A tyrosine on a loop, near a helix bearing small hydrophobic side chains, marks this site on a putative ModE-family transcriptional regulator from Bacillota. The binder is an antibody Fv.

The target sequence, possibly a single domain of the protein: MKLESRFWIVQNGEKVFGRGPCILLKTIDRFGSLNKAAKELDMSYSKAWSIINRAERALGYSFLERETGGIDGGGSYLTVEGKAIVKAYEGFCKEAEESVEEIFKKYFKDI

The starting Fv: VH: QVQLVQSGAEVKKPGASVKVSCETSGYKLTSGLLSWVRQAPGHGLEWMGWILTRFGFINYAQKLQGRVTMTTDTSTSTAYMELRSLRSDDTAVYYCARGWNPRQRKNYWGQGTLVTVSS VL: DIQMTQSPSSVSASVGDRVTITCRASQGIHILLAWFQHKPGKAPKLLIYAGSKLSSGVPSRFSGSGSGTDFTLTISSLQPEDFATYYCQQRADEEMTFGQGTRLEIK

Here is the predicted structure of the unmutated complex.
């Protein structure tokens, strides 16, 4: 028997970051493009942008810089802040999941 | 109005430590990236490190690893940079600076703090 | 870390001149570059971020261009207050290194 757990960050009663936004930022980092990342994750560009914008507004950081001008409209690149929130969230989740699993074994032995 | 006010000039001997303060107002210290930058006489700007107070992330220049500590106190809206084991080539003007973002397209700097290290 | 090399080290120019300053990164940094103006006795001032975007309150005679490894700061018509030292800074890496600076002097 195994425990499944999920964690997300809340500010003023609203979800502002979690697994979904984290995966989106990582995918942008991989492709250098918000549009390509959205396609990879089977979501619209406008939904992907809304997810990032909501997290940025709530947390007070900019997670992306967008290249302006040019024929193709340019790329999207993670800021230091964007890389930092991904690292923090993933590190937290790994430690939290390990701790919660130990607690789960304490109360649910030999099930 | 965003403002960063630094502590006054200091004179130190080699081997001592210095702690420069940067009191912020007009924004939340947990908002944006805060950097420390110095300029030695006759030299260019040198990045020392940054802190993301909300995440507890801190990054120091490799050259300064082990000698520098950057901290914040959100209750007083003040950031600190401590440099230990001072050498004469640490003589510089030290600046704190608030980062920018696409929504806040302006960058703010403290007035600078002269630290003189002499024997 | 990413090394930033500016060229030229200094330039002598007259009011009204067009001046260009270049900055080269040792590896690709996309558009994650800023330009600063620094005058003696004053704090540095942000001019350009993200390679080409003008900081708030900076005169439009300043412009930035480039991506990848090669970047240019241009002052289209030099004014008396523009005589200063100019620095590029990359922000693509955790170590946000500066270029060595370009001193712009009055001719």
């Amino acid at each position: 028997m195994k425990l499944e757990s999920r964690f997300w960050i809340v500010q003023n009663g609203e979800k502002v970051f979690g697994r979904g936004p984290c995966i989106l930022l990582k995918t942008i980092d991989r492709f250098g493009s918000l549009n390509k990342a959205a396609k990879e994750l089977d979501m619209s560009y406008s939904k992907a942008w809304s997810i990032i914008n909501r997290a940025e507004r709530a947390l007070g950081y900019s997670f992306l810089e967008r290249e302006t001008g040019g024929i193709d409209g340019g790329g999207s690149y993670l800021t230091v802040e964007g890389k930092a929130i991904v690292k923090a969230y993933e590190g937290f989740c790994k430690e939290a999941e390990e701790s919660v699993e130990e607690i789960f074994k304490k109360y649910f032995k030999d099930i | 109005q965003v403002q960063l006010v630094q502590s006054g000039a200091e004179v130190k001997k080699p081997g001592a430590s210095v702690k420069v303060s940067c009191e912020t107002s007009g924004y939340k210290l947990t908002s944006g990236l805060l950097s420390w930058v110095r300029q030695a006489p006759g030299h260019g700007l040198e990045w020392m490190g940054w802190i993301l107070t909300r995440f507890g992330f801190i990054n120091y220049a490799q050259k300064l690893q082990g000698r520098v500590t950057m901290t914040t106190d959100t209750s007083t809206s003040t950031a600190y940079m401590e440099l230990r084991s001072l050498r004469s080539d640490d003589t510089a003007v030290y600046y704190c600076a608030r980062g920018w973002n696409p929504r806040q397209r302006k960058n703010y700097w403290g007035q600078g703090t002269l630290v003189t290290v002499s024997s | 870390d990413i090394q930033m090399t500016q060229s030229p080290s200094s330039v002598s120019a007259s009011v009204g001149d067009r001046v260009t300053i270049t900055c080269r990164a040792s590896q690709g940094i996309h558009i994650l570059l800023a330009w600063f103006q620094h005058k003696p006795g004053k704090a540095p001032k942000l001019l350009i971020y993200a390679g080409s975007k003008l900081s708030s309150g900076v005169p439009s005679r300043f412009s930035g261009s480039g991506s990848g490894t090669d970047f240019t700061l241009t002052i289209s018509s030099l004014q008396p207050e523009d005589f200063a030292t100019y620095y590029c800074q990359q922000r693509a890496d955790e170590e946000m290194t500066f270029g060595q600076g370009t001193r712009l002097e009055i001719k």

Structures and outcomes are all computed, with each effect judged by a predicted interface score rather than measured. Heavy- and light-chain residues are marked HC and LC and numbered sequentially along each chain; unmarked residues belong to the target. Each candidate is made from, and compared with, the best design so far, called the baseline.

What does HC L33→D + HC F57→L + LC K53→N do? The candidate scores below the baseline. HC L33 packs against E81, so aspartate there puts like charges together. HC L57 keeps A88 but loses the phenylalanine's reach to A84 and K87, while LC N53 trades a hydrogen bond to the R66 backbone for one to T68. Repulsion and lost packing are both plausible costs.

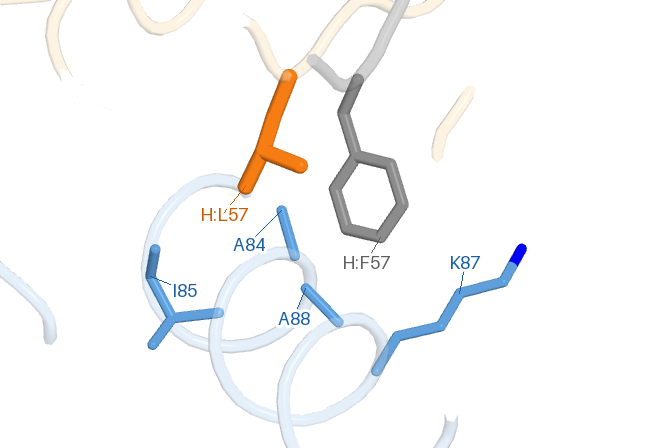
HC F57→L near target A84, I85, K87 and A88, with the old side chain gray, the new one orange and target residues blue. Each close-up shows one of several predicted models, with close polar atoms joined by dashes; a bond that most other predictions lack is treated as absent in the text.

How does HC W50→V + HC R54→A + LC H30→M fare? It is predicted to be neutral. HC V50 falls short of V80, HC A54 gives up packing on L59 and Y61, and LC M30 stays against Y77. HC F57 picks up V80, which may offset the missing tryptophan.

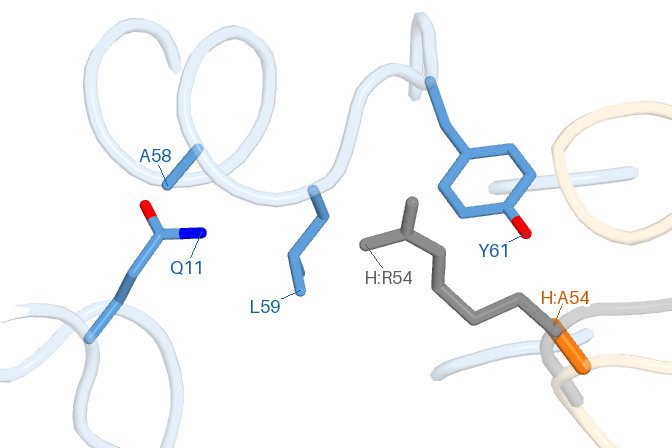
HC R54→A with target Q11, A58, L59 and Y61.

What about HC G32→S + HC R103→Q + LC H30→W? This candidate is inferior by the score. HC S32 makes only faint contact. HC Q103 hydrogen-bonds to S62 but loses arginine's bond to N53 and salt bridge with E56. The bulky LC W30 leaves Y77 for target G32, suggesting a shifted pose.

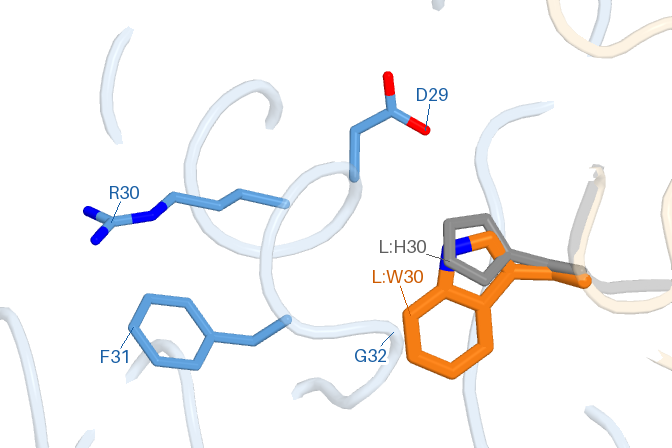
LC H30→W near target D29, R30, F31 and G32, with the old binder laid onto the new pose.

What follows from HC F55→G + LC I31→L + LC L32→A? The result is expected to be a weaker binder. Glycine removes the ring lying against Y61 and I85. Both LC positions stop packing on E65, and LC A32 only grazes Y77. Hydrophobic cover is lost in both chains, which probably outweighs a new backbone hydrogen bond from LC L31 to Y77.

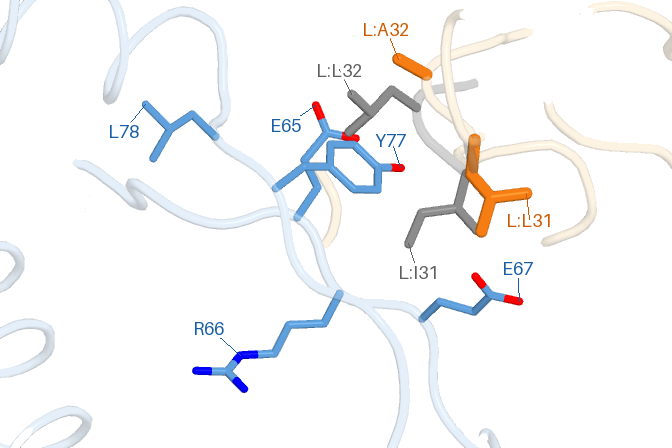
LC I31→L + LC L32→A with target E65, R66, E67, Y77 and L78.

What is the effect of LC Y49→P? It is predicted to be deleterious. This framework tyrosine only brushes E65, yet without it HC L52 loses E81 and HC R54 loses Y61. Proline restricts the backbone and lacks an amide hydrogen, so it may disturb how the Fv presents its loops.

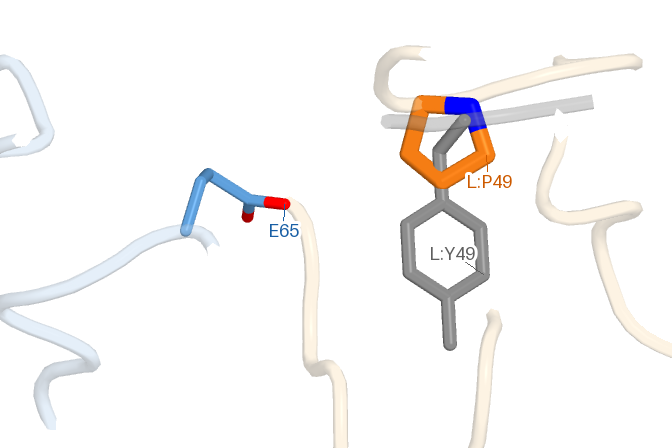
LC Y49→P beside target E65.

How does HC R54→N compare? It scores level with the baseline. The shorter asparagine hardly reaches L59 and Y61, and HC L52 loses E81. Arginine's packing appears to contribute little in this design.

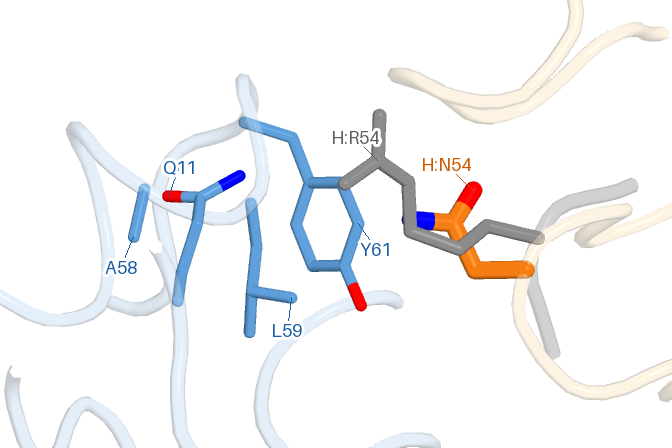
HC R54→N with target Q11, A58, L59 and Y61.

And HC N101→A + HC R103→Y + LC I31→V? The combination is predicted to be neutral. HC position 101 remains marginal. HC Y103 loses the links to N53 and E56 but hydrogen-bonds to R57, where arginine meets a like charge. LC V31 lets go of E65 while holding E67 and Y77. Gains and losses may cancel.

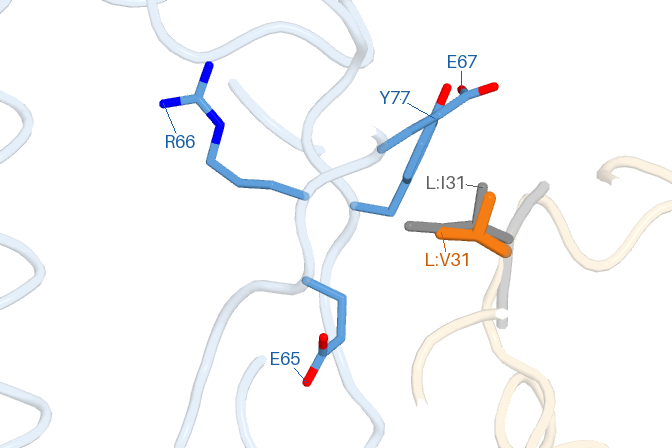
LC I31→V with target E65, R66, E67 and Y77.

What happens with HC F55→I? The candidate is superior by the score and becomes the baseline. Isoleucine keeps Y61 and I85 and adds A84 and A88. A compact, branched side chain seems to fit between loop and helix better than a flat ring. Elsewhere, HC S31 gains a hydrogen bond to the G60 backbone, and HC P102 settles against E56 and Y61.

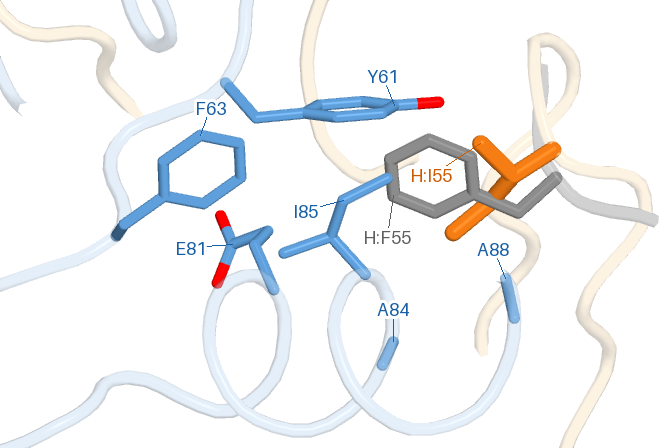
HC F55→I with target Y61, F63, E81, A84, I85 and A88.

What does LC M96→R bring? A weaker binder is expected. Methionine packs on V80, whereas arginine merely skims E81 without forming a salt bridge. A nonpolar contact is apparently exchanged for a charge with no partner.

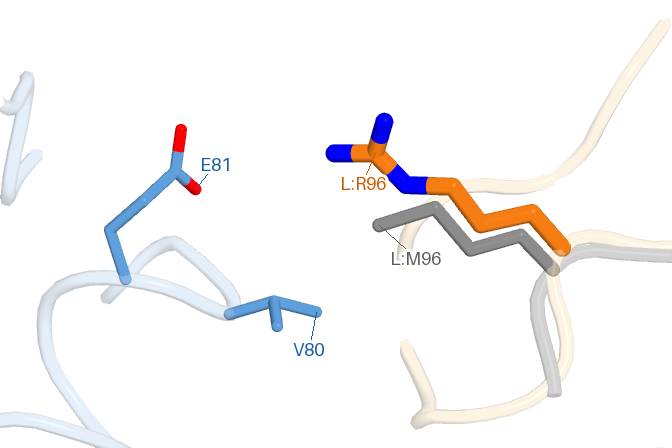
LC M96→R near target V80 and E81.

How does HC W100→K + HC R103→W + LC R91→L turn out? It scores below the baseline. HC K100 turns a hydrogen bond with E65 into a salt bridge, HC W103 loses R57, and LC position 91 remains a glancing neighbor of V80. The contacts do not clearly explain the drop, but a new salt bridge evidently guarantees nothing.

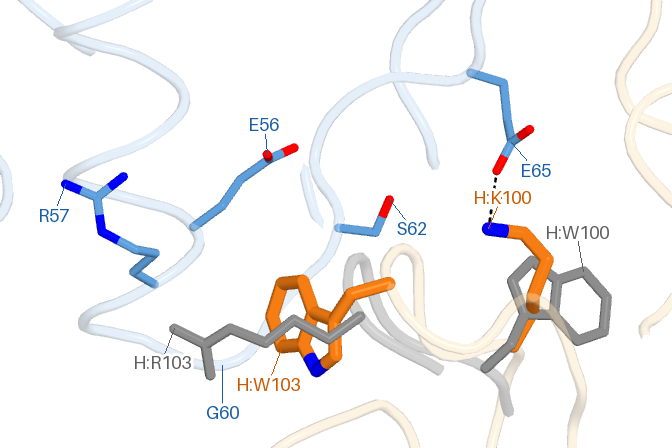
HC W100→K + HC R103→W with target E56, R57, G60, S62 and E65.

What comes of HC R103→S + HC R105→K + LC A92→H? The score is essentially unchanged. Serine drops both the packing and the charge conflict with R57, and HC position 105 stays clear of the target. LC H92 loses alanine's backbone hydrogen bond to K83. These contacts seem to matter little on balance.

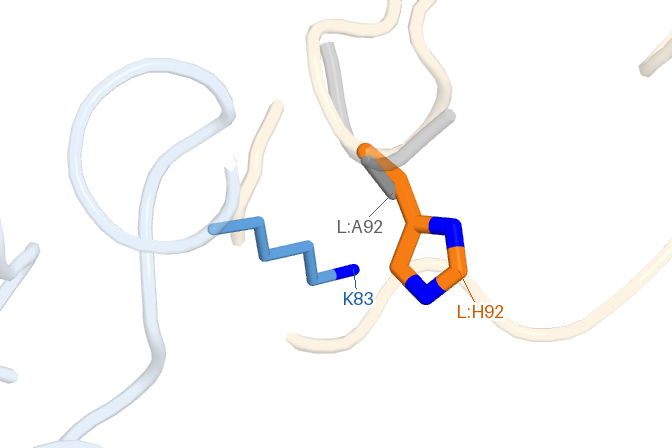
LC A92→H beside target K83.

What is the result of HC S31→M + HC L33→A + HC L52→A? It is predicted to be neutral. Methionine replaces the hydrogen bond to G60 with packing on L59 and G60. Both alanines withdraw from E81, though HC A52 still meets Y61. HC W50 now packs on E81, perhaps compensating.

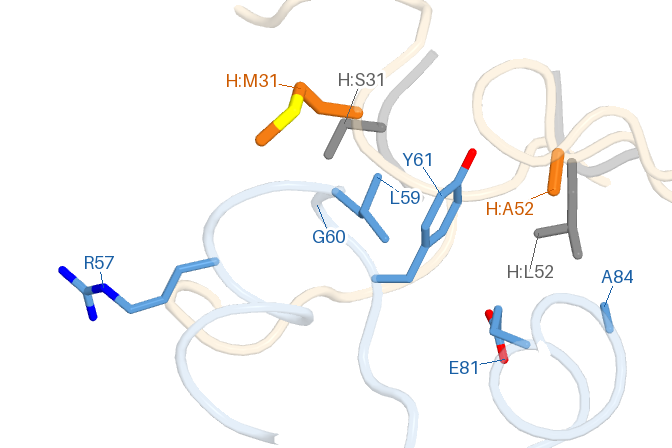
HC S31→M + HC L52→A with target R57, L59, G60, Y61, E81 and A84.

Where does HC S31→N + LC A92→H + LC D93→S land? It scores above the baseline and replaces it, with all three mutations carried forward. HC N31 packs on G60 in place of serine's hydrogen bond, LC H92 keeps the backbone bond to K83, and HC L33 gains V80. LC S93, like the aspartate, only brushes V80. Removing a negative charge near an acidic site could help, but no single mutation can take the credit.

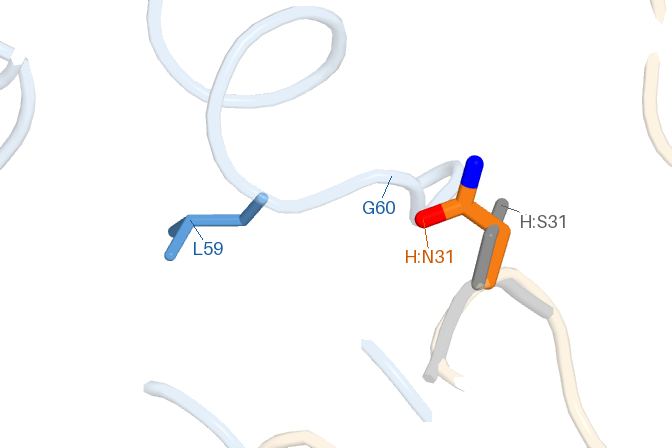
HC S31→N with target L59 and G60.

What does HC T53→K change? The candidate ties with the baseline. Position 53 gains a hydrogen bond to Y61, but through its backbone, so the lysine's charge seems to go unused. HC W100 bonds to E65 while HC L33 loses V80, possibly an even trade.

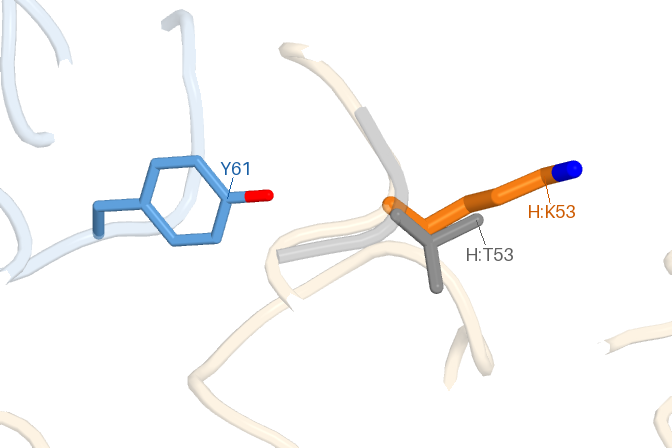
HC T53→K beside target Y61.

How does HC R54→N fare on the present baseline? It is inferior by the score. Here arginine packs on L59 and Y61, bonds to the L59 backbone and uses its own backbone to bond to Y61. Asparagine offers just a hydrogen bond to Y61, and neighboring HC residues lose hold of G60 and Y61. The same mutation was neutral earlier, so arginine's value seems to depend on this fuller network.

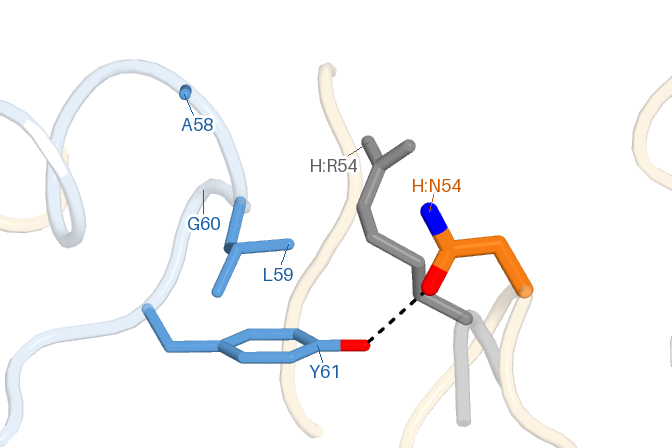
HC R54→N with target A58, L59, G60 and Y61.

What does HC R103→S do alone? It is predicted to be neutral. The hydrogen bond to N53 and packing on R57 disappear, along with the repulsion from R57. Arginine's benefits and costs probably balance.

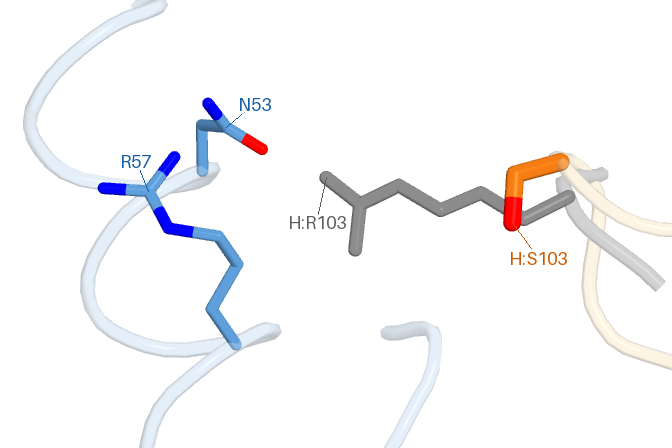
HC R103→S near target N53 and R57.

What about HC L33→V + HC P102→L + LC K53→Y? The candidate scores far below the baseline, despite new contacts. HC V33 keeps V80 and E81 and adds a backbone bond to E81, HC L102 reaches E65 and R66, and LC Y53 adds bonds to T68. However, HC G32 loses its backbone pairing with G60, and HC I55 leaves Y61. Replacing the rigid proline may reshape CDR-H3 and pull the Fv off that loop, though the mutations are not separated.

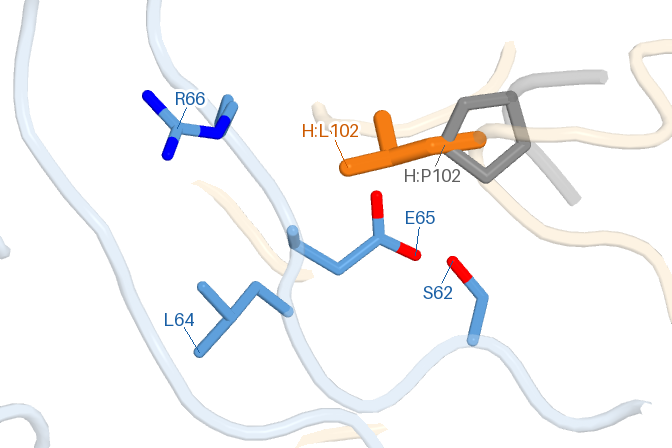
HC P102→L with target S62, L64, E65 and R66.

What is the effect of HC L52→I? It is predicted to be deleterious. Isoleucine still packs on Y61 and E81, but HC R54 loses its hold on Y61 and HC L33 loses V80. Since alanine was tolerated here in an earlier combination, the likely problem is branching next to the backbone, which may crowd the neighbors.

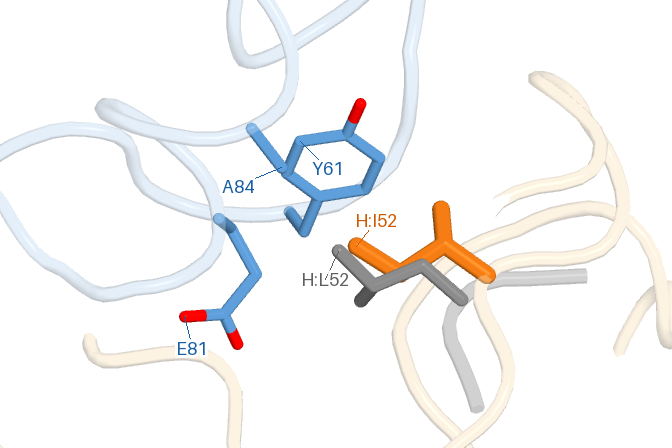
HC L52→I with target Y61, E81 and A84.

The best design carries HC S31→N + HC F55→I + LC A92→H + LC D93→S. It scores far above the start, and its interface is predicted with confidence.

Its sequence: VH: QVQLVQSGAEVKKPGASVKVSCETSGYKLTNGLLSWVRQAPGHGLEWMGWILTRIGFINYAQKLQGRVTMTTDTSTSTAYMELRSLRSDDTAVYYCARGWNPRQRKNYWGQGTLVTVSS VL: DIQMTQSPSSVSASVGDRVTITCRASQGIHILLAWFQHKPGKAPKLLIYAGSKLSSGVPSRFSGSGSGTDFTLTISSLQPEDFATYYCQQRHSEEMTFGQGTRLEIK

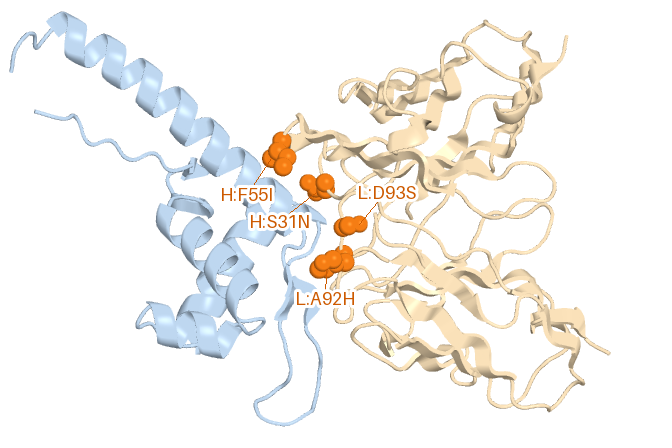
The final complex, with the target pale blue, the binder pale orange and side chains that differ from the start as orange spheres.

What, then, does this target want from a binder? The predictions favor a close fit around the G60–Y61 loop and the adjoining helix. That means isoleucine at HC 55 against Y61, A84 and I85, leucine rather than isoleucine at HC 52, and arginine at HC 54 once its network with L59 and Y61 has formed, while HC G32 pairs with the G60 backbone. Nonpolar side chains at LC 96 and HC 33 cover V80, HC F57 lies along the helix, and aliphatic LC 31 and LC 32 cover Y77 and E65. HC 103 can be long or short.

The predictions disfavor arginine at LC 96 and proline at LC 49. Less certainly, because these come in combinations, they argue against an acid facing E81, glycine at HC 55, tryptophan at LC 30 and replacing HC P102. Extra polar contacts appear to be a poor bargain when they cost the grip on G60 and Y61.